Side-chain swaps in a minibinder designed against glutathione peroxidase

The starting design was a helical minibinder of 67 residues that lay with its first two helices against a surface of glutathione peroxidase made mostly of loops.

Target sequence: MSSIYEFSANDLTGNVVHFKGFEGKVLLIVNTASKCGFTPQFAGLQELHTKYHDKGLVVIGFPCNQFGAQEPHEGAEIGEFCQKNYGVDFLMMDKVDVNGDHAHPIFDFLKHEQGGILTDAIKWNFTKFLVGRDGKVLDRYAPTTKPQDLEKDIEAALA

Starting binder sequence: QNYDFDNMTDDQSLQVFIAIATALAELLARGLVSFDEFVRIFDRLERLHDRDPRRAYEYMQRVKRAR

Computed backbone of the complex, before any changes:
């Protein structure tokens, strides 16, 4: 039986982020791509960060190049692009795979907790997972779901 | 392009979706669909694919031909 707090990931500067440090926080975890048609969602995600960060929300972007090759940047270039174009100030991790043999363990965990055994694969950029203060994966949201449409669920999780 | 929809593994089914969503993203980048159209078509592709990858593929071919 795994917990999200057993995992770690590298941020864009190569520093290790231990998810145990997020205990008690609500997490919104999103696989991202800086060249995707859904990139206006970066601004919406930043708005959620701005509105809810002081209330215990942590927005975490994981860049991923597996869907349409739409994350061509590496490392600090990703962070610079997102900040410059969308004002992103929330946590951005180093680029990862989310499907396949080399998927980051956090995404294997998230997919198994939300998505079922037979159809748990992530299908596109800007798939979102909401994690409660106790580390329970509360919900999974399709790429077409706008960040602003998550506010009710985020507020409920923060309660 | 030569998918065997009658004998498709889950991974092959996922690859069909990624291919058709990539094709749709290319239409958006070329200005051949609007962002609102992109979102609506994407949602329909995902719903069709959940039931039948062949129907999602055939729908995307019609979307491409209309452009």
């Amino acid at each position: 039986m795994s917990s999200i707090y057993e995992f770690s990931a590298n941020d864009l500067t190569g520093n290790v982020v231990h998810f145990k440090g997020f205990e008690g926080k609500v997490l919104l975890i999103v696989n991202t791509a800086s060249k995707c048609g859904f990139t206006p969602q970066f601004a919406g995600l930043q708005e959620l960060h701005t509105k809810y960060h002081d209330k215990g929300l942590v927005v975490i972007g994981f860049p991923c190049n597996q869907f349409g090759a739409q994350e061509p940047h590496e490392g600090a270039e990703i962070g610079e692009f997102c900040q410059k174009n969308y004002g992103v100030d929330f946590l951005m991790m180093d680029k990862v795979d989310v499907n396949g043999d080399h998927a980051h363990p956090i995404f294997d965990f998230l997919k198994h907790e939300q998505g079922g055994i037979l159809t748990d694969a992530i299908k596109w950029n800007f798939t979102k997972f909401l994690v409660g203060r106790d580390g329970k994966v509360l919900d999974r949201y399709a790429p077409t779901t706008k960040p602003q449409d998550l506010e009710k669920d985020i507020e409920a999780a923060l309660a | 392009q030569n998918y065997d929809f009658d004998n498709m593994t889950d991974d092959q089914s996922l690859q069909v979706f990624i291919a058709i969503a990539t094709a749709l993203a290319e239409l958006l980048a070329r200005g051949l669909v609007s962002f609102d159209e992109f979102v609506r078509i994407f949602d329909r592709l995902e719903r069709l694919h959940d039931r039948d990858p062949r129907r999602a593929y055939e729908y995307m071919q019609r979307v491409k031909r209309a452009r």

From binder helix 1, Leu14 touched target Ala121 and Lys123, Phe17 lay along the same lysine, and Ile18, Ala21 and Thr22 met target Phe67, Trp124 and Gly68, respectively. From helix 2, binder Phe38 rested against the target's own Phe38, while binder Phe42 sat among target Phe38, Trp124, Pro143 and Thr144. Binder His49 hydrogen-bonded to target Lys123, and binder Asp50 formed a salt bridge with it.

All structures and binding effects described here were computed, and however plausible, none was measured. Each round applied one or more swaps to the best binder so far, called the parent sequence.

Round 1. The swaps p.Leu14Asp and p.Asp50Glu changed the leucine touching target Ala121 and Lys123 and the aspartate paired with that lysine. Together they were computed to be highly unfavorable, and the parent sequence was kept. The binder could no longer be placed reliably on the target. A charge in place of a nonpolar contact may have been costly, although this round alone could not separate the swaps.

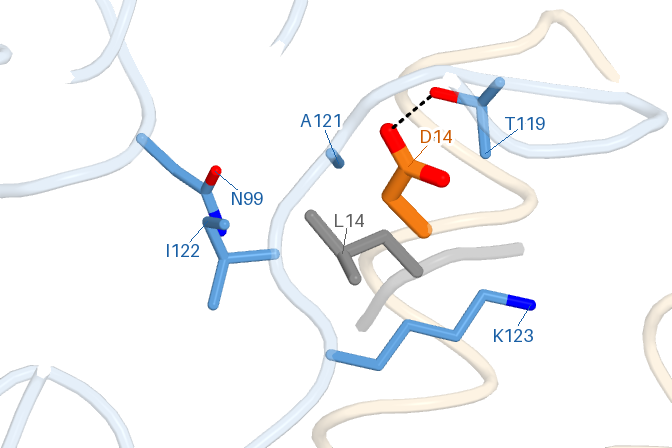
The p.Leu14Asp swap, with the old side chain in gray, the new one in orange, and target residues including Ala121 and Lys123 in blue. The close-ups each come from a single predicted structure, whose polar contacts are dashed; the text counts only contacts that most of the models share.

Round 2. In helix 1, p.Ala29Lys replaced an alanine that had no lasting contact with the target. The modelled interaction was essentially unchanged, and the swap was not adopted. The lysine found no stable partner either, which probably explained its lack of effect.

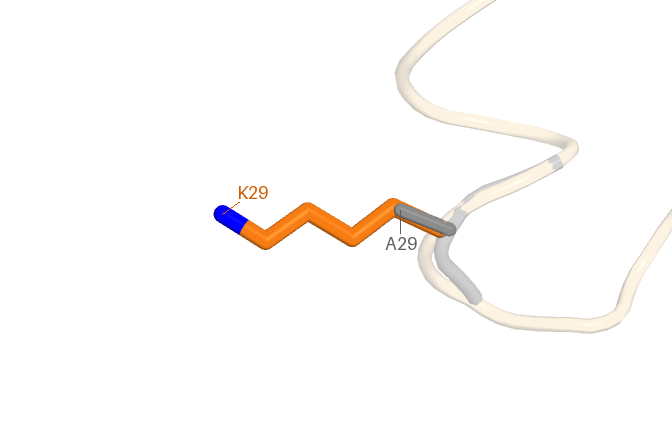
The p.Ala29Lys swap, with no target residue near enough to be drawn.

Round 3. Here p.Ala29Lys, away from the interface, was combined with p.Phe38Tyr, at the helix 2 ring that rested on target Phe38. The modelled interaction got stronger, and both swaps entered the parent sequence. Binder Tyr38 kept the aromatic contact and also reached target Gly37, while binder Lys29 remained unengaged. Since the lysine alone had been neutral, the gain most likely came from the tyrosine, whose hydroxyl may have suited the loop backbone beside the target ring.

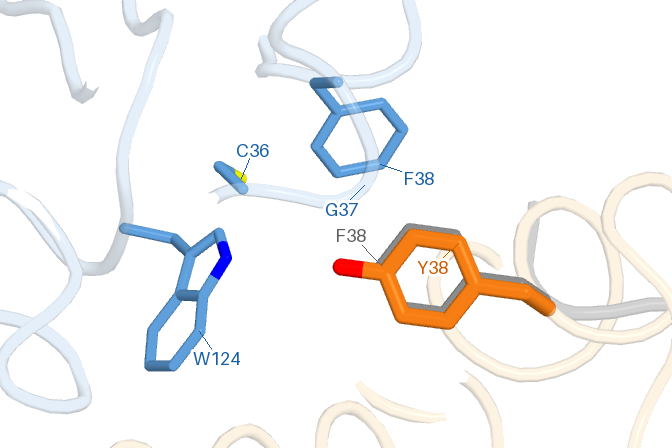
The p.Phe38Tyr swap beside target Cys36, Gly37, Phe38 and Trp124.

Round 4. The swap p.Phe42Ser put a small polar residue in place of the helix 2 ring seated among target Phe38, Trp124, Pro143 and Thr144. It was computed to be strongly unfavorable and was discarded. No dependable binding arrangement emerged. Serine presumably could not fill this largely hydrophobic patch, suggesting that the ring served as an anchor.

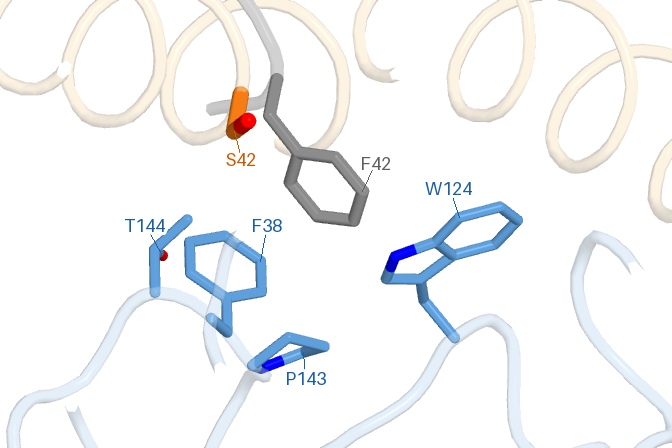
The p.Phe42Ser swap among target Phe38, Trp124, Pro143 and Thr144.

Round 5. With p.Asp50Asn, an amide replaced the helix 2 carboxylate that paired with target Lys123 and, in this parent sequence, touched target Ile117. The modelled interaction became much weaker, so the aspartate stayed. Asparagine still met the isoleucine and hydrogen-bonded to the lysine, but the salt bridge was gone. Because the two side chains are nearly the same shape, the lost negative charge was the likely cause.

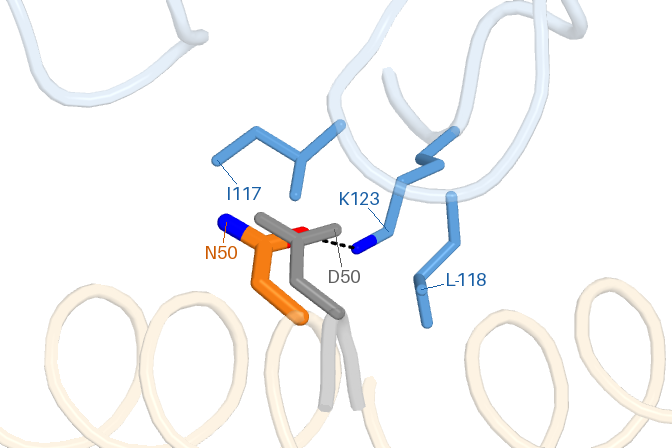
The p.Asp50Asn swap near target Ile117, Leu118 and Lys123.

Round 6. Binder Ile18, which leaned on target Phe67 from helix 1, was changed by p.Ile18Asp. The swap was computed to be unfavorable and was not kept. The aspartate hydrogen-bonded to the backbone of target Gly68. Elsewhere, binder Phe17 reached target Trp124, and binder Glu46 gained a backbone hydrogen bond to target Lys123. These additions apparently did not repay the loss of nonpolar contact with target Phe67.

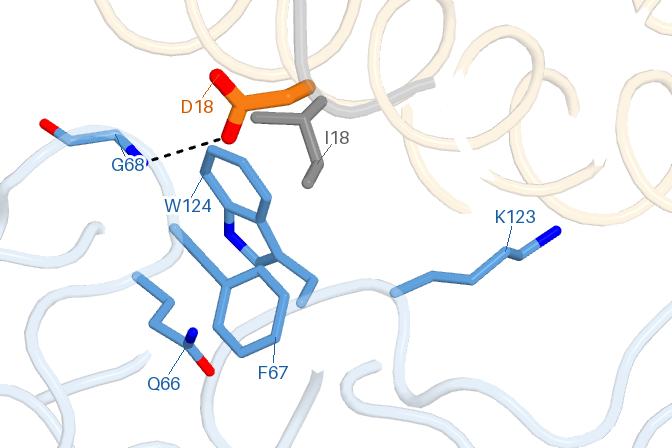
The p.Ile18Asp swap with target residues including Phe67, Gly68 and Trp124.

Round 7. Two helix 1 swaps, p.Ile18Met and p.Leu28Ile, altered the isoleucine against target Phe67 and a leucine that grazed target Gly37. A much weaker modelled interaction resulted, and neither was retained. Binder Met18 still touched target Phe67, binder Ile28 had no persistent contact, and binder Val39 now met target Thr144. These modest changes did not explain the size of the loss or show which swap caused it.

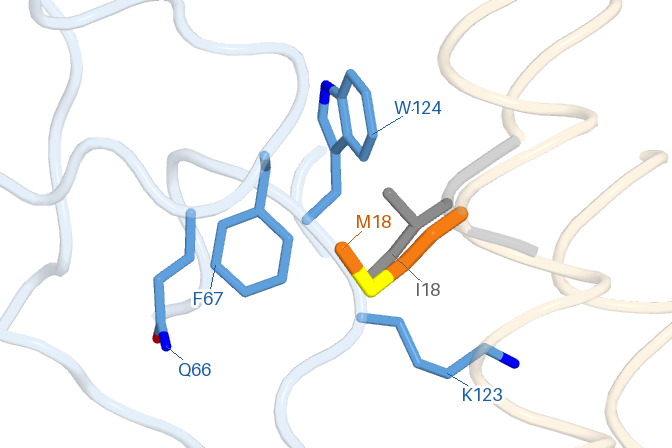
The p.Ile18Met swap beside target Gln66, Phe67, Lys123 and Trp124.

Round 8. The swap p.Phe42Ile introduced a branched aliphatic side chain where the ring had contacted target Phe38, Trp124, Pro143 and Thr144. The modelled interaction got far weaker, leaving the parent sequence as it was. Isoleucine held on to the target's aromatic residues but lost the proline and threonine. Hydrophobicity alone therefore seemed insufficient without the reach and flat face of phenylalanine.

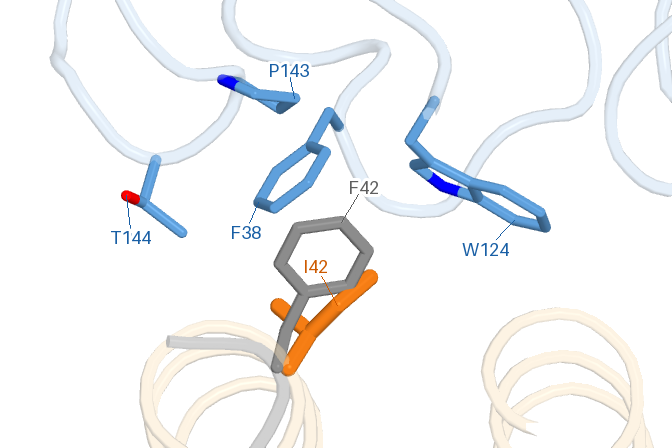
The p.Phe42Ile swap among target Phe38, Trp124, Pro143 and Thr144.

Round 9. This round joined p.Ala21Phe, at the alanine facing target Trp124, with p.Asp50Pro, at the aspartate that touched target Ile117 and paired with target Lys123. The combination was computed to be very unfavorable and was dropped. The binder had no well-defined position on the target. Either swap could have been responsible, since phenylalanine might crowd the tryptophan, while proline removes the charge and tends to disrupt helices.

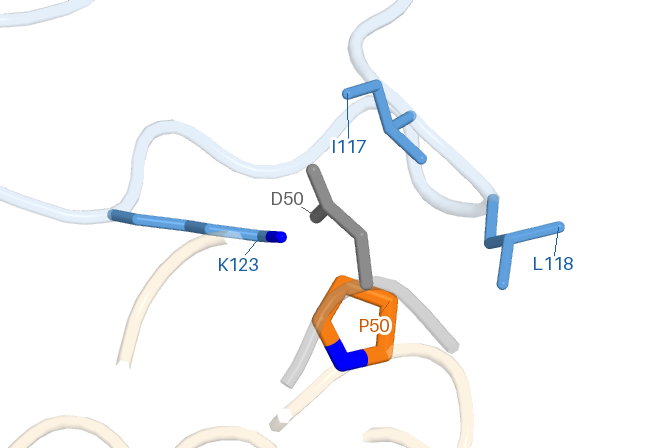
The p.Asp50Pro swap near target Ile117, Leu118 and Lys123.

Round 10. In helix 1, p.Asp10Met and p.Phe17Glu replaced residues lying against target Thr119 and Lys123, respectively. The modelled interaction weakened, and the pair was set aside. Both contacts persisted, and binder Glu17 added a salt bridge to the lysine, but binder His49 lost its hydrogen bond there. The new acid may have competed with the lysine's existing partners, although the methionine's share remained unknown.

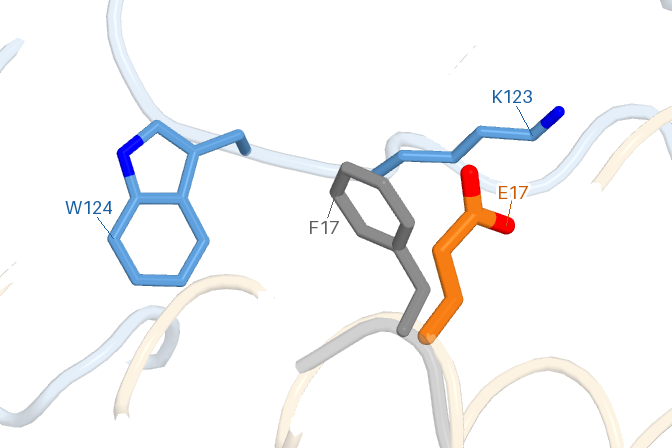
The p.Phe17Glu swap beside target Lys123 and Trp124.

Round 11. The swaps p.Phe17Met and p.Tyr38Phe changed the ring alongside target Lys123 and the tyrosine touching target Gly37 and Phe38. They were computed to be strongly unfavorable and were not carried forward. Binder Met17 stayed against the lysine, but the restored phenylalanine touched only target Phe38. Binder Leu14, Phe35 and Val39 picked up target Asn99, Phe38 and Thr144, respectively, while binder Asp50 lost target Ile117. The pattern suggested a shift in how the binder sat, which could not be assigned to either swap alone.

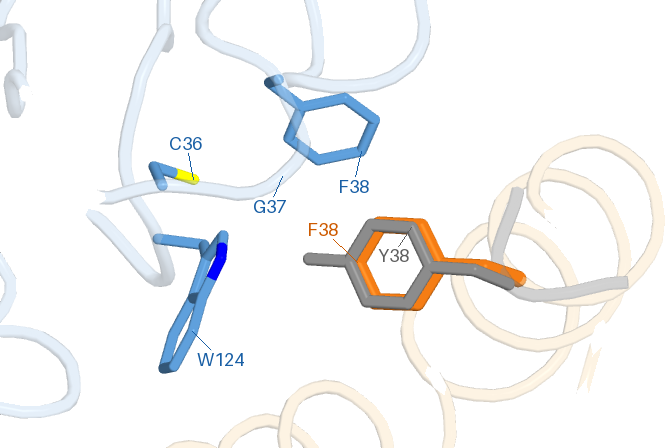
The p.Tyr38Phe swap with target Cys36, Gly37, Phe38 and Trp124.

Round 12. The swap p.Tyr38Phe, at the contact with target Gly37 and Phe38, was next paired with p.Glu58Arg, at a helix 3 position with no regular target partner. The modelled interaction got weaker, and the parent sequence stood. This time the phenylalanine kept the tyrosine's contacts, and the arginine made none that lasted, so the contacts did not explain the result. A role for the hydroxyl would agree with round 3, but an effect of the charge reversal could not be excluded.

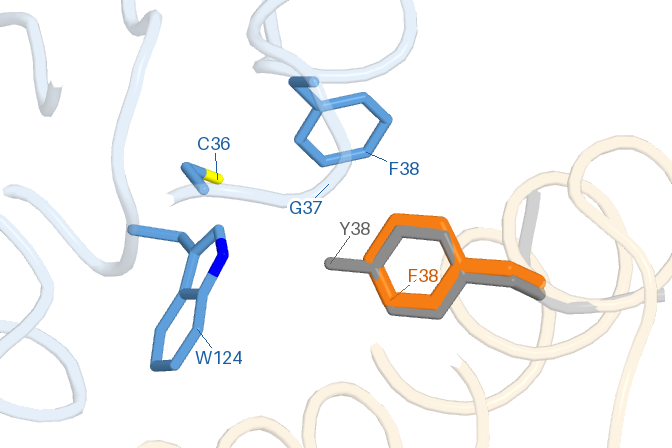
The p.Tyr38Phe swap next to target Cys36, Gly37, Phe38 and Trp124.

Round 13. On its own, p.Tyr38Leu exchanged the ring against target Gly37 and Phe38 for an aliphatic side chain. Computed to be highly unfavorable, the swap was rejected. Leucine touched target Phe38 but not the glycine. Binder Phe35 and Val39 gained contact with target Phe38 and Thr144, respectively, and binder Asp50 parted from target Ile117. The shorter side chain probably covered this site less well and let helix 2 settle differently.

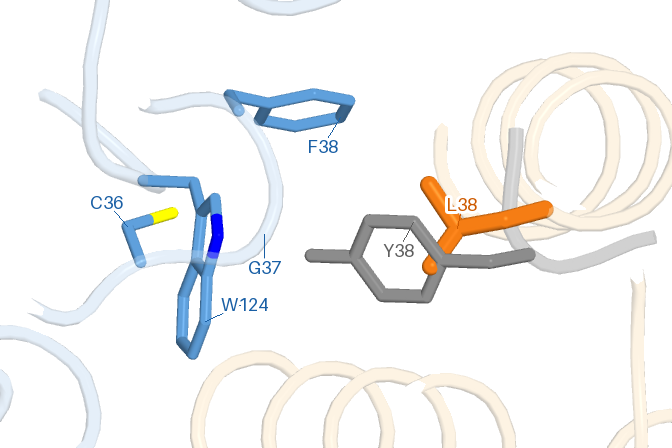
The p.Tyr38Leu swap beside target Cys36, Gly37, Phe38 and Trp124.

Round 14. In helix 2, p.Phe42Tyr added a hydroxyl to the ring among target Phe38, Trp124, Pro143 and Thr144, while p.Asp50Ile replaced the acid engaging target Ile117 and Lys123. The modelled interaction was much weaker, and neither swap was kept. Tyrosine preserved the ring's contacts, whereas isoleucine only brushed target Leu118 and Lys123. Given round 5, the missing salt bridge was a likely contributor, though the tyrosine was never tested alone.

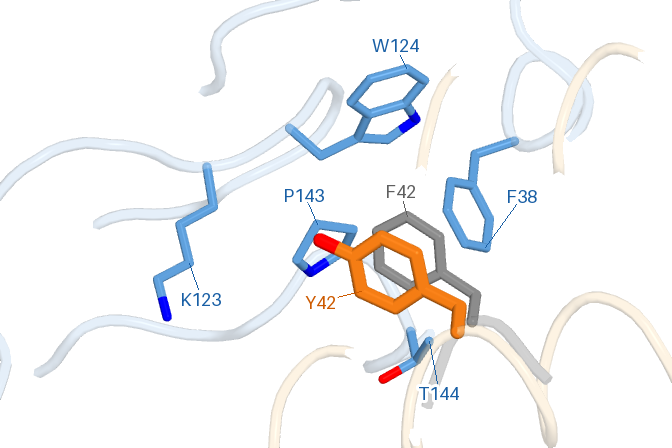
The p.Phe42Tyr swap among target Phe38, Lys123, Trp124, Pro143 and Thr144.

Round 15. The swap p.Glu46Asp shortened a helix 2 acid that made only glancing contact with target Lys123, Ala142 and Pro143. It was computed to be favorable and joined the parent sequence. Binder Asp46 formed a salt bridge and a backbone hydrogen bond with target Lys123. As the charge was unchanged, the benefit probably came from geometry, with the shorter side chain holding its carboxylate where the lysine could reach it.

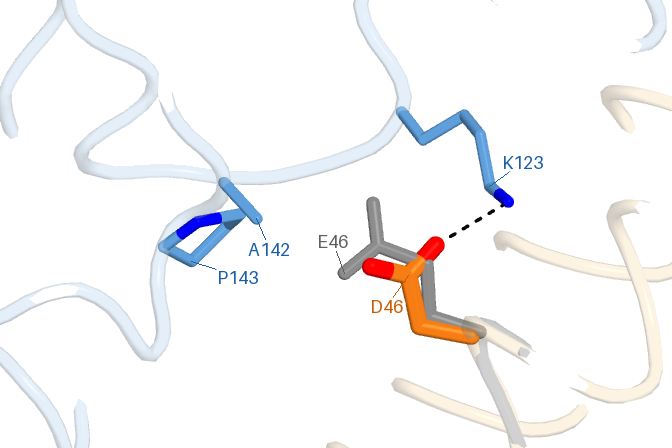
The p.Glu46Asp swap near target Lys123, Ala142 and Pro143.

Round 16. Binder His49, which lay against target Lys123 and hydrogen-bonded to it, was enlarged by p.His49Trp. This weakened the modelled interaction, so histidine was retained. Tryptophan merely skimmed target Leu118 and Lys123, without the hydrogen bond. Unlike histidine, it has no ring nitrogen able to accept such a bond from lysine, and its bulk may also have hindered a close fit.

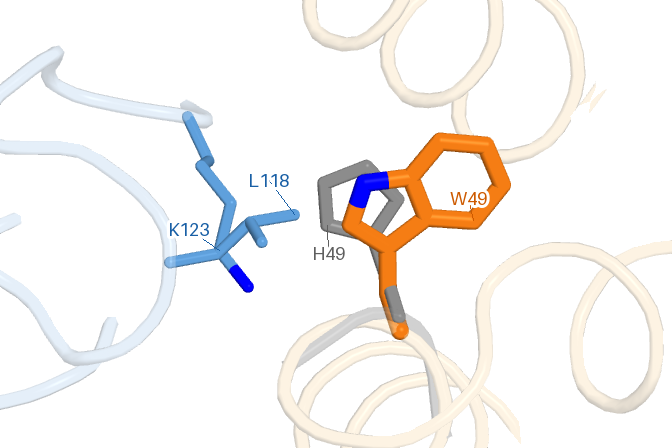
The p.His49Trp swap beside target Leu118 and Lys123.

Round 17. With p.Ala21Val, a branched side chain replaced the methyl group that met target Trp124. The change was computed to be unfavorable and was left out. Valine touched the same tryptophan, so the contacts offered no direct explanation. Tight space against the ring, or valine's poorer tendency to form helices, may have mattered.

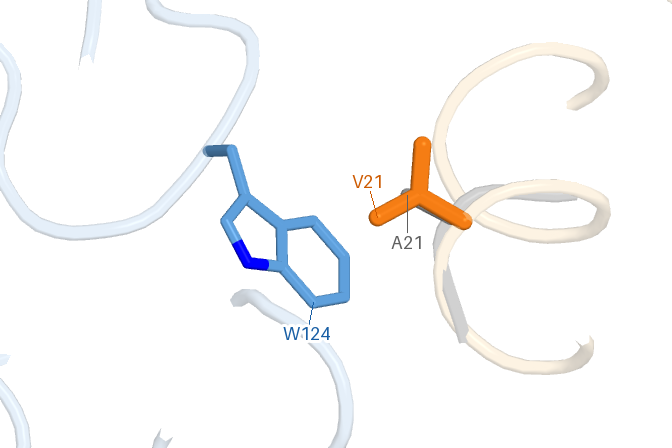
The p.Ala21Val swap next to target Trp124.

Round 18. The swap p.Ala25Asp placed an acid at a helix 1 position that had only lightly touched target Gln70 and Trp124. The modelled interaction grew stronger, and the variant became the parent sequence. Binder Asp25 hydrogen-bonded to target Gln70 and to the backbone of target Gly37. Binder Val39 gained contact with target Thr144, while binder Asp43 lost a hydrogen bond to that threonine and binder Leu14 left target Ala121. Reaching polar loop groups that alanine could not engage apparently outweighed those losses.

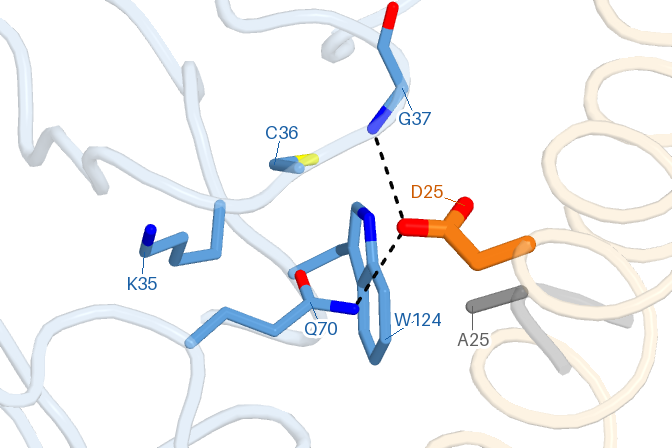
The p.Ala25Asp swap with target residues including Gly37, Gln70 and Trp124.

Round 19. Applied alone, p.Asp50Glu lengthened the acid that touched target Ile117 and paired with target Lys123. The swap was computed to be roughly neutral, and the parent sequence kept its aspartate. Glutamate preserved the salt bridge but lost the isoleucine contact, suggesting that charge mattered more than length here. It also pointed to p.Leu14Asp as the likelier source of the loss in round 1, although the parent sequence had since changed.

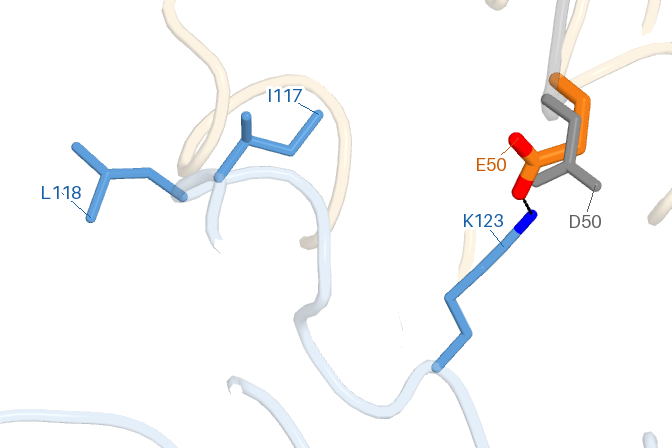
The p.Asp50Glu swap near target Ile117, Leu118 and Lys123.

The best design overall emerged from round 18 and carried p.Ala25Asp, p.Ala29Lys, p.Phe38Tyr and p.Glu46Asp. Its interface was predicted with confidence, and its modelled interaction was far stronger than that of the starting design.

Final binder sequence: QNYDFDNMTDDQSLQVFIAIATALDELLKRGLVSFDEYVRIFDRLDRLHDRDPRRAYEYMQRVKRAR

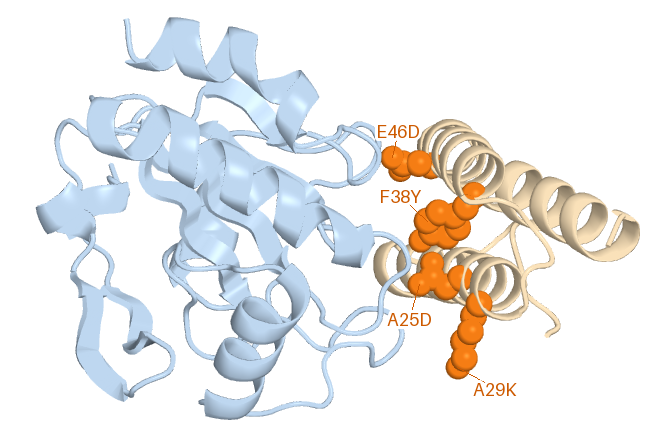
The whole final complex, with the target in pale blue, the binder in pale orange, and side chains that differ from the start as orange spheres.

Taken together, the predictions favored aromatic side chains over the target's hydrophobic patch. At binder position 42, phenylalanine spanned target Phe38, Trp124, Pro143 and Thr144, and at position 38, tyrosine covered target Gly37 and Phe38. Helix 1 completed this face with nonpolar Ile18 against target Phe67 and Trp124, and with small Ala21 against the same tryptophan.

The predictions also favored surrounding target Lys123, with binder Leu14 and Phe17 alongside it, a hydrogen bond from binder His49, and salt bridges from binder positions 46 and 50. Aspartate was preferred at 46, whereas either acid served at 50. Binder Asp25 supplied a further polar link, to target Gly37 and Gln70, while binder Lys29 appeared incidental.

The changes to avoid, according to the predictions, were smaller nonaromatic residues at binder positions 38 and 42, loss of the charge at 50, added bulk at 21 or 49, and an acid at 18 or, less certainly, at 14 and 17. New polar bonds were favored where the old side chain had scarcely engaged the target, but not where they came at the expense of an established nonpolar contact.